The starting design was a nanobody modelled against RNA 2',3'-cyclic phosphodiesterase from Methylacidiphilum. Every structure and binding effect described here came from computation, not experiment.

Target: MNHSKDLKEEEKKERFFFAFWPDENLQSLLSKQAKDLFPKIEGRAIPQDSLHITVLFLGWTLPSLIDEITKQIPSFLKPEGFPLSLPFDKAVFKKKGKEGIIWFEATLVPLALEKLIKELIQLMIHKKVDFQAYDKFIPHITVFRHVSYKSVPDNMKKNQPIILPTPFELTIEALHLVRSELRPSGSHYTKIWSYSLKQ

Starting nanobody: EVQLLESGGGEVQPGGSLRLSCAASGFEIWLHKFSWYRQAPGKQREWVSHINPNGRQRYAESVKGRFTISRDNAKNTLYLQMSSLRAEDTAVYYCARPVPEFDEEEYVWGQGTLVTVKP

The predicted pose of the binder on its target:
Amino acid sequence: MNHSKDLKEEEKKERFFFAFWPDENLQSLLSKQAKDLFPKIEGRAIPQDSLHITVLFLGWTLPSLIDEITKQIPSFLKPEGFPLSLPFDKAVFKKKGKEGIIWFEATLVPLALEKLIKELIQLMIHKKVDFQAYDKFIPHITVFRHVSYKSVPDNMKKNQPIILPTPFELTIEALHLVRSELRPSGSHYTKIWSYSLKQ
Amino acid sequence: EVQLLESGGGEVQPGGSLRLSCAASGFEIWLHKFSWYRQAPGKQREWVSHINPNGRQRYAESVKGRFTISRDNAKNTLYLQMSSLRAEDTAVYYCARPVPEFDEEEYVWGQGTLVTVKP
């Protein structure tokens, strides 16, 4: 019996990203506030259980390589200042042609988050894992996609954010690795690995 | 504001060489998969090459061995060194990077630079 022949079936790449994930109670509050703030929005509301902050995109990556990097994260990352409370105070519209996205945006970017993301990127570089980072990491939670520009409140059309009537905080206690599966109804997410940032 | 500006296109004889540049502003190029695409007249835009943030380079089969992608992070500039040019390489060449906030693969594009390989 030759296991190498069984392993000749090529491993398929899957889509992955690192994320912070709000708990169910916070996701419920976020979903409700999004609907209350934007009752006339024409677009796709992000499902409540899918609300998250994307930290770093890995794109199409071999699951075996994902396994390798997750084993190294506990010894490679040196998280300081966690758990971390991240405040959010505004909703933002990002226009793209006749459509766009709406997200809730953090008030600031703590140095502890910048350090964590830099360390994570350094690991990806060291292990030669493909990734895509934001130009500047500004933590945000997308609440609507494919938003028709015409349905956007007038003040947001002038690049002005809406101040949240109920500002909230996200406690960041864990880093998650998430597999993304594209479906006709939108992306489906599975948390496949988690790492506690608590010290 | 994110901006991409291609340059270095022109006319060249078959077998000749050109170096394309893409000057980027408003972001650091090493954070992104940064790509070259081309569009010949009457054809769909096609992928040519990209360089990943980790430095890994990938090429379309039609250009492998003839084109070399590179970047200068200090100058925030992407390059495409083209050699052994053929008539089928005639196209407008664009640099591009992803916009990760959107569901579909969305890109910021430059305006393009024309490469003409004489028959």

Residues are numbered sequentially along each chain, not by an antibody scheme. The nanobody gathered its three binding loops, CDR1 to CDR3, around the target loop running from K128 to D135. In CDR1, binder L31 formed a backbone hydrogen bond with target A133, while CDR2 lay along target K128 to F131. In CDR3, binder R97 paired with target D135, and the rest of the loop reached toward strands bearing target F57, K96, W103 and R145.

The first mutant combined L31G and D103N, and its predicted hold on the target was far looser than the starting design's. Binder L31 had rested against target A133 and D135, and binder D103 had formed salt bridges with target R44 and R145. The mutant could not be placed reliably. Glycine may have cost packing and loosened CDR1, but the two substitutions could not be judged separately.

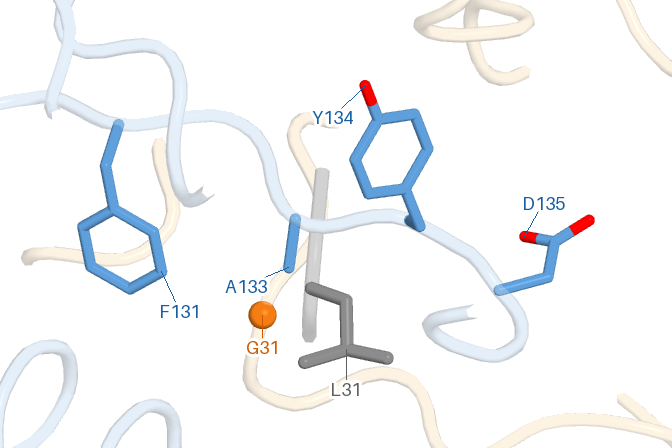
L31G beside target F131, A133, Y134 and D135, with the old side chain gray, the new one orange and target residues blue. Only one of the repeated predictions is pictured each time, with dashes for its possible hydrogen bonds; the text counts only contacts that most of the models share.

The computed effect of D103Q alone on affinity was beneficial. The neutral glutamine in CDR3 gave up the aspartate's salt bridges, but hydrogen-bonded to target R15 and lay against target F57. Binder E105 took over the pairing with target R145, while binder H32 and K33 lost contacts with target Q132. The longer side chain apparently reached new partners without leaving that arginine unpaired. D103Q was carried forward.

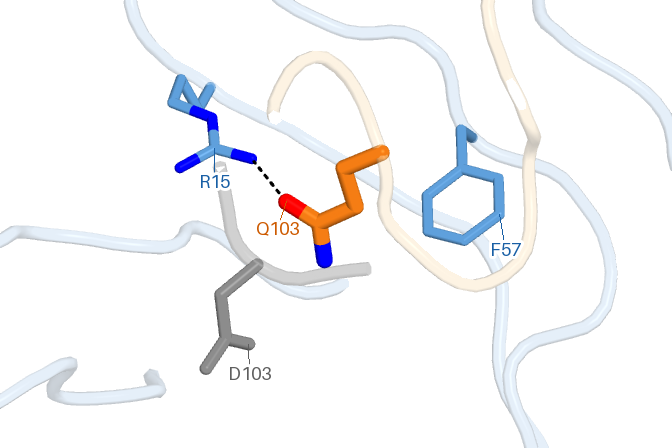
D103Q with target R15 and F57, the old binder laid onto the new pose.

Adding G55E and E101R was predicted to weaken binding greatly. Binder G55 in CDR2 had no lasting target contact, whereas binder E101 in CDR3 had nestled against target K94, W103 and Y134. No dependable pose emerged for the mutant. An arginine near the target's lysines could have been repelled, though this pair did not isolate that effect.

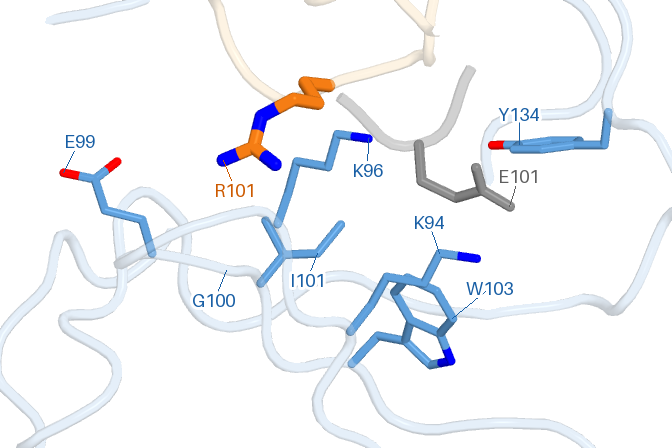
E101R laid onto the earlier design's pose, near target K94, K96, W103 and Y134.

P53T, in CDR2, made for a better binder in the model. The proline had simply leaned on target F131. Threonine kept that contact and added hydrogen bonds to target D130 and the F131 backbone, plausibly because it offers a hydroxyl and a backbone NH, both missing from proline. Binder N52, N54 and R56 lost polar links to target D130, but binder K33 gained one, and binder H32 regained its bond to target Q132. P53T joined D103Q in the best design so far.

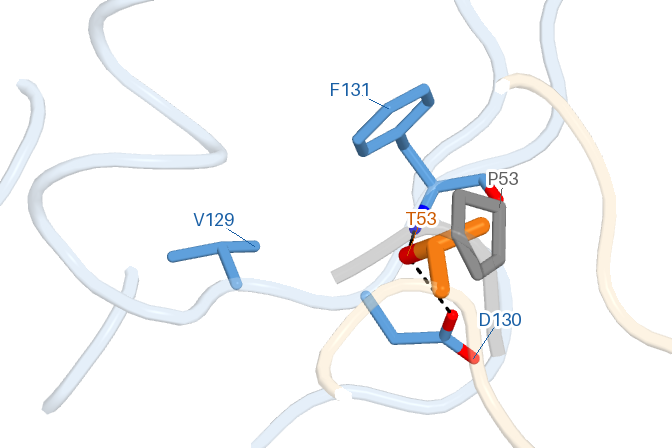
P53T beside target V129, D130 and F131.

The N54D mutant was predicted to be affinity-lowering. Aspartate still touched target K128 but lost the asparagine's hydrogen bond to its backbone, probably because a carboxylate cannot donate a hydrogen as an amide can. A salt bridge between binder E101 and target K94 also disappeared.

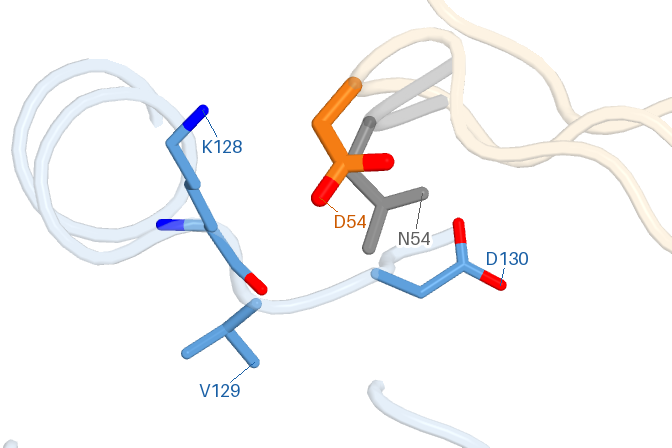
N54D beside target K128, V129 and D130.

Modelled with the target, the F102D mutant seemed a much weaker binder. The CDR3 phenylalanine had fitted against target K94, K96, G100 and I101. Aspartate instead paired with target R145, the pose shifted, and binder W30 left target I121 and I125. A new salt bridge was apparently poor compensation for the ring's broad packing.

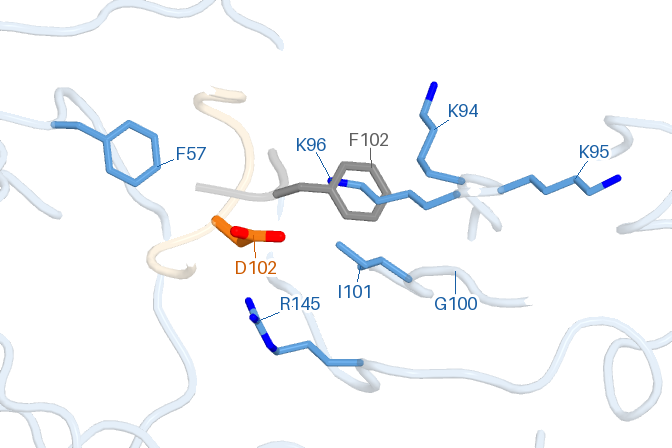
F102D with target K94, K96, G100, I101 and R145.

With L31P and K33P together, the predicted grip was far looser than that of the best design so far. Binder position 31 lost its backbone hydrogen bond to target A133, and position 33 its salt bridge to target D130. The prolines rested instead on target F131 and Q132, respectively. They may also have distorted CDR1, since neighbouring binder W30 and H32 lost contacts too.

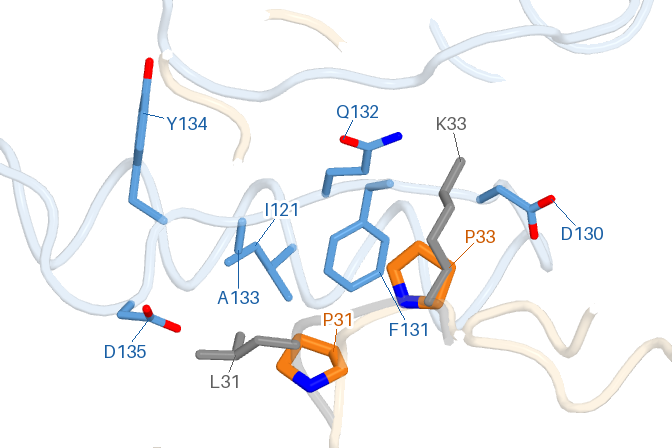
L31P and K33P with target I121 and the loop from D130 to D135.

The expected effect of H32S on affinity was detrimental. The CDR1 histidine had hydrogen-bonded to both target Q132 and D135, whereas serine only grazed Q132. Although polar, serine was probably too short to bridge the two.

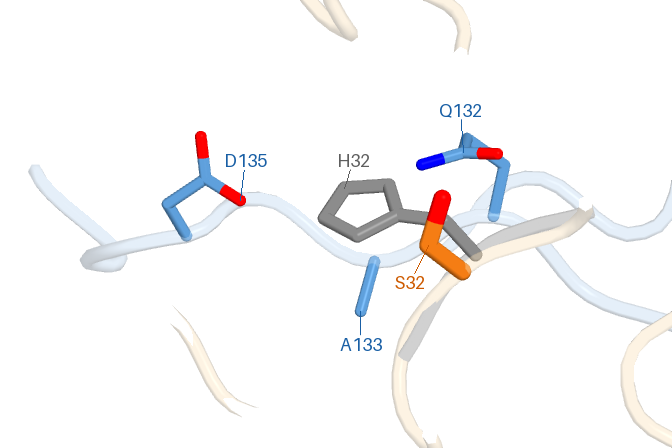
H32S beside target Q132, A133 and D135.

Together, N54E and E101D left predicted binding about as it was. Binder E54 lost the hydrogen bond to the backbone of target K128. Binder D101 gave up target K94 but stayed against target W103 and Y134, gaining hydrogen bonds to target Y134, H140 and, through its own backbone, R145. Gains at one site may have offset losses at the other. Neither substitution was kept.

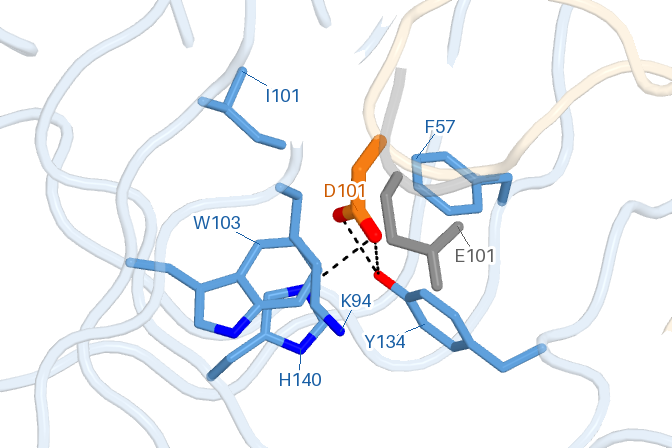
E101D among target K94, W103, Y134 and H140.

R97H made for a far worse binder by prediction. The arginine's salt bridge to target D135 vanished, and histidine only brushed target Q132 and D135. Shorter and mostly uncharged, it presumably lacked both the reach and the attraction. A new backbone hydrogen bond from binder P98 to target Q132 did not make up the difference.

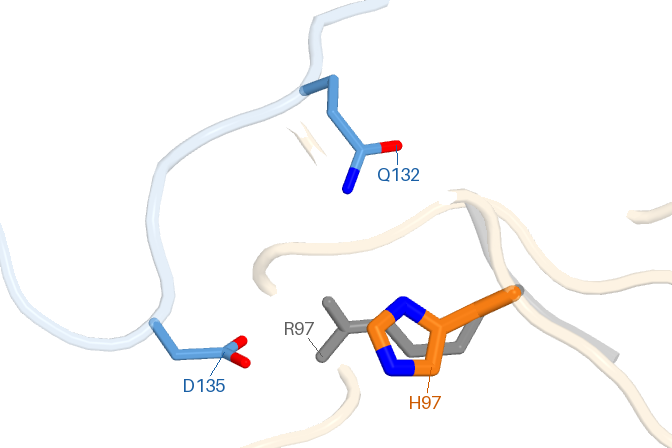
R97H with target Q132 and D135.

The E101S mutant was computed to be strongly affinity-lowering. Glutamate had lain against target W103 and Y134 while pairing with target K94, but serine made only a glancing contact with target K96. The pose moved, and binder L31 and H32 lost hydrogen bonds to the target loop, suggesting that this position helped to seat the whole nanobody.

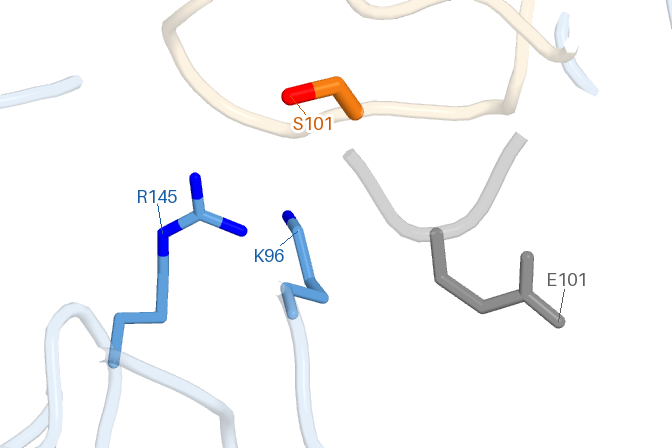
E101S with target K96 and R145, the old binder laid onto the new pose.

In the modelled complex, T53H appeared to bind much more weakly. Histidine preserved the contacts with target F131 but lost the threonine's hydrogen bonds to target D130. Its bulk may have nudged neighbouring loops, as the backbone bond between binder L31 and target A133 also broke.

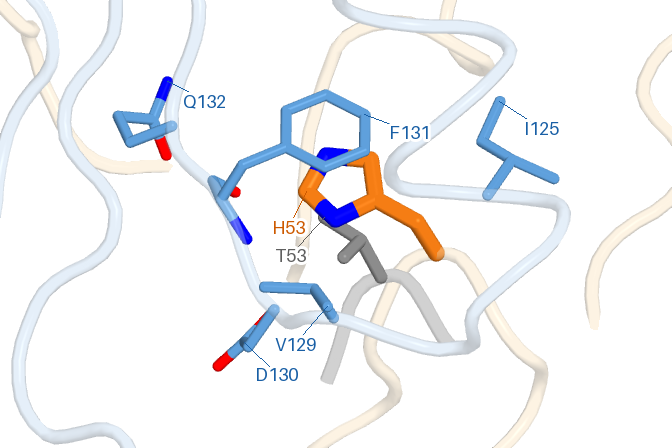
T53H beside target I125, V129, D130, F131 and Q132.

Judged against the best design so far, the F102R mutant's predicted hold was far looser. Arginine gave up the ring's contacts with target K94, K96, G100 and I101 and ended up near the equally positive target R145. Binder P100 also came away from target Y134, and binder E101 from target K94 and W103. Since aspartate had fared badly here too, losing the ring probably mattered more than the sign of the charge.

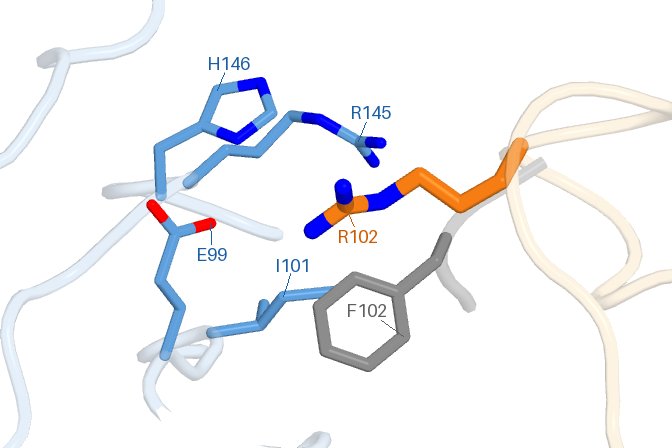
F102R with target E99, I101, R145 and H146, the old binder laid onto the new pose.

The expected effect of pairing N52R with G55E, both in CDR2, was beneficial for affinity. Binder R52 touched target D130, as the asparagine had, and came near the like-charged target K13, while binder E55 made no lasting contact. Target D130 gained a contact with binder N54 but lost its salt bridge to binder K33. These contacts did not readily explain the gain, and neither substitution could be credited alone. Both were carried forward.

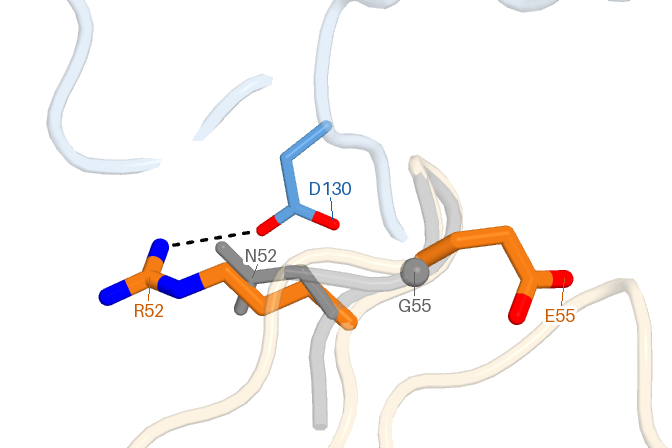
N52R and G55E with target D130.

H32F was predicted to weaken binding. Phenylalanine lay against target D135, but its ring lacks the nitrogens with which histidine had hydrogen-bonded to target Q132 and D135. Binder L31 gained a contact with target F131 yet lost its backbone bond to target A133. Taken with H32S, this suggested that the position needed both reach and polarity.

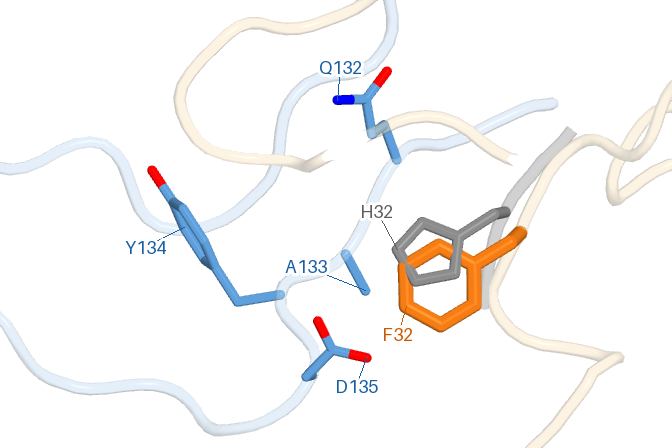
H32F beside target Q132, A133, Y134 and D135.

The best design overall carried N52R, P53T, G55E and D103Q. It was predicted to bind far better than the starting nanobody, with moderate confidence in the modelled interface.

Final nanobody: EVQLLESGGGEVQPGGSLRLSCAASGFEIWLHKFSWYRQAPGKQREWVSHIRTNERQRYAESVKGRFTISRDNAKNTLYLQMSSLRAEDTAVYYCARPVPEFQEEEYVWGQGTLVTVKP

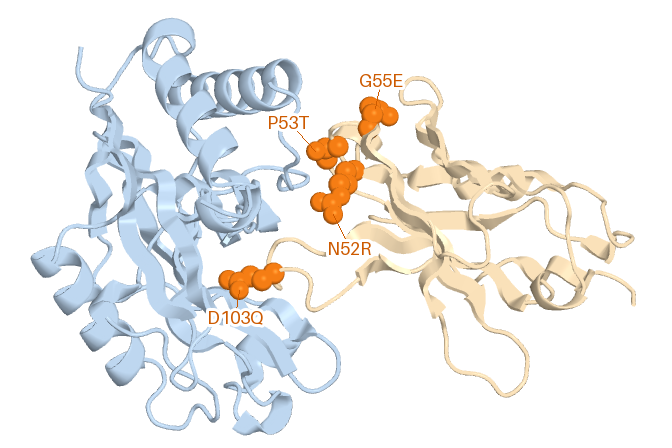
The whole final complex, with the target pale blue, the binder pale orange and the side chains of N52R, P53T, G55E and D103Q as orange spheres.

The predictions favored a binder that lined the target loop from K128 to D135 with well-placed polar partners. That meant a small hydroxyl-bearing threonine at binder position 53 for target D130 and F131, a hydrogen-bond donor at 54 for the target K128 backbone, histidine at 32 to span target Q132 and D135, and a long, positive arginine at 97 for target D135. Binder L31 was best left in place along target A133, although glycine and proline were tried there only alongside other substitutions. Arginine at 52 and glutamate at 55 were favored as a pair, for no clear structural reason.

Toward the target's strands, the predictions favored an acidic side chain at binder position 101 against target W103 and Y134, an aromatic ring at 102 against target K94, K96, G100 and I101, and glutamine over aspartate at 103 beside target F57. They argued against either charge at 102, serine at 32 or 101, a bulky ring at 53, and giving up the salt bridge at 97.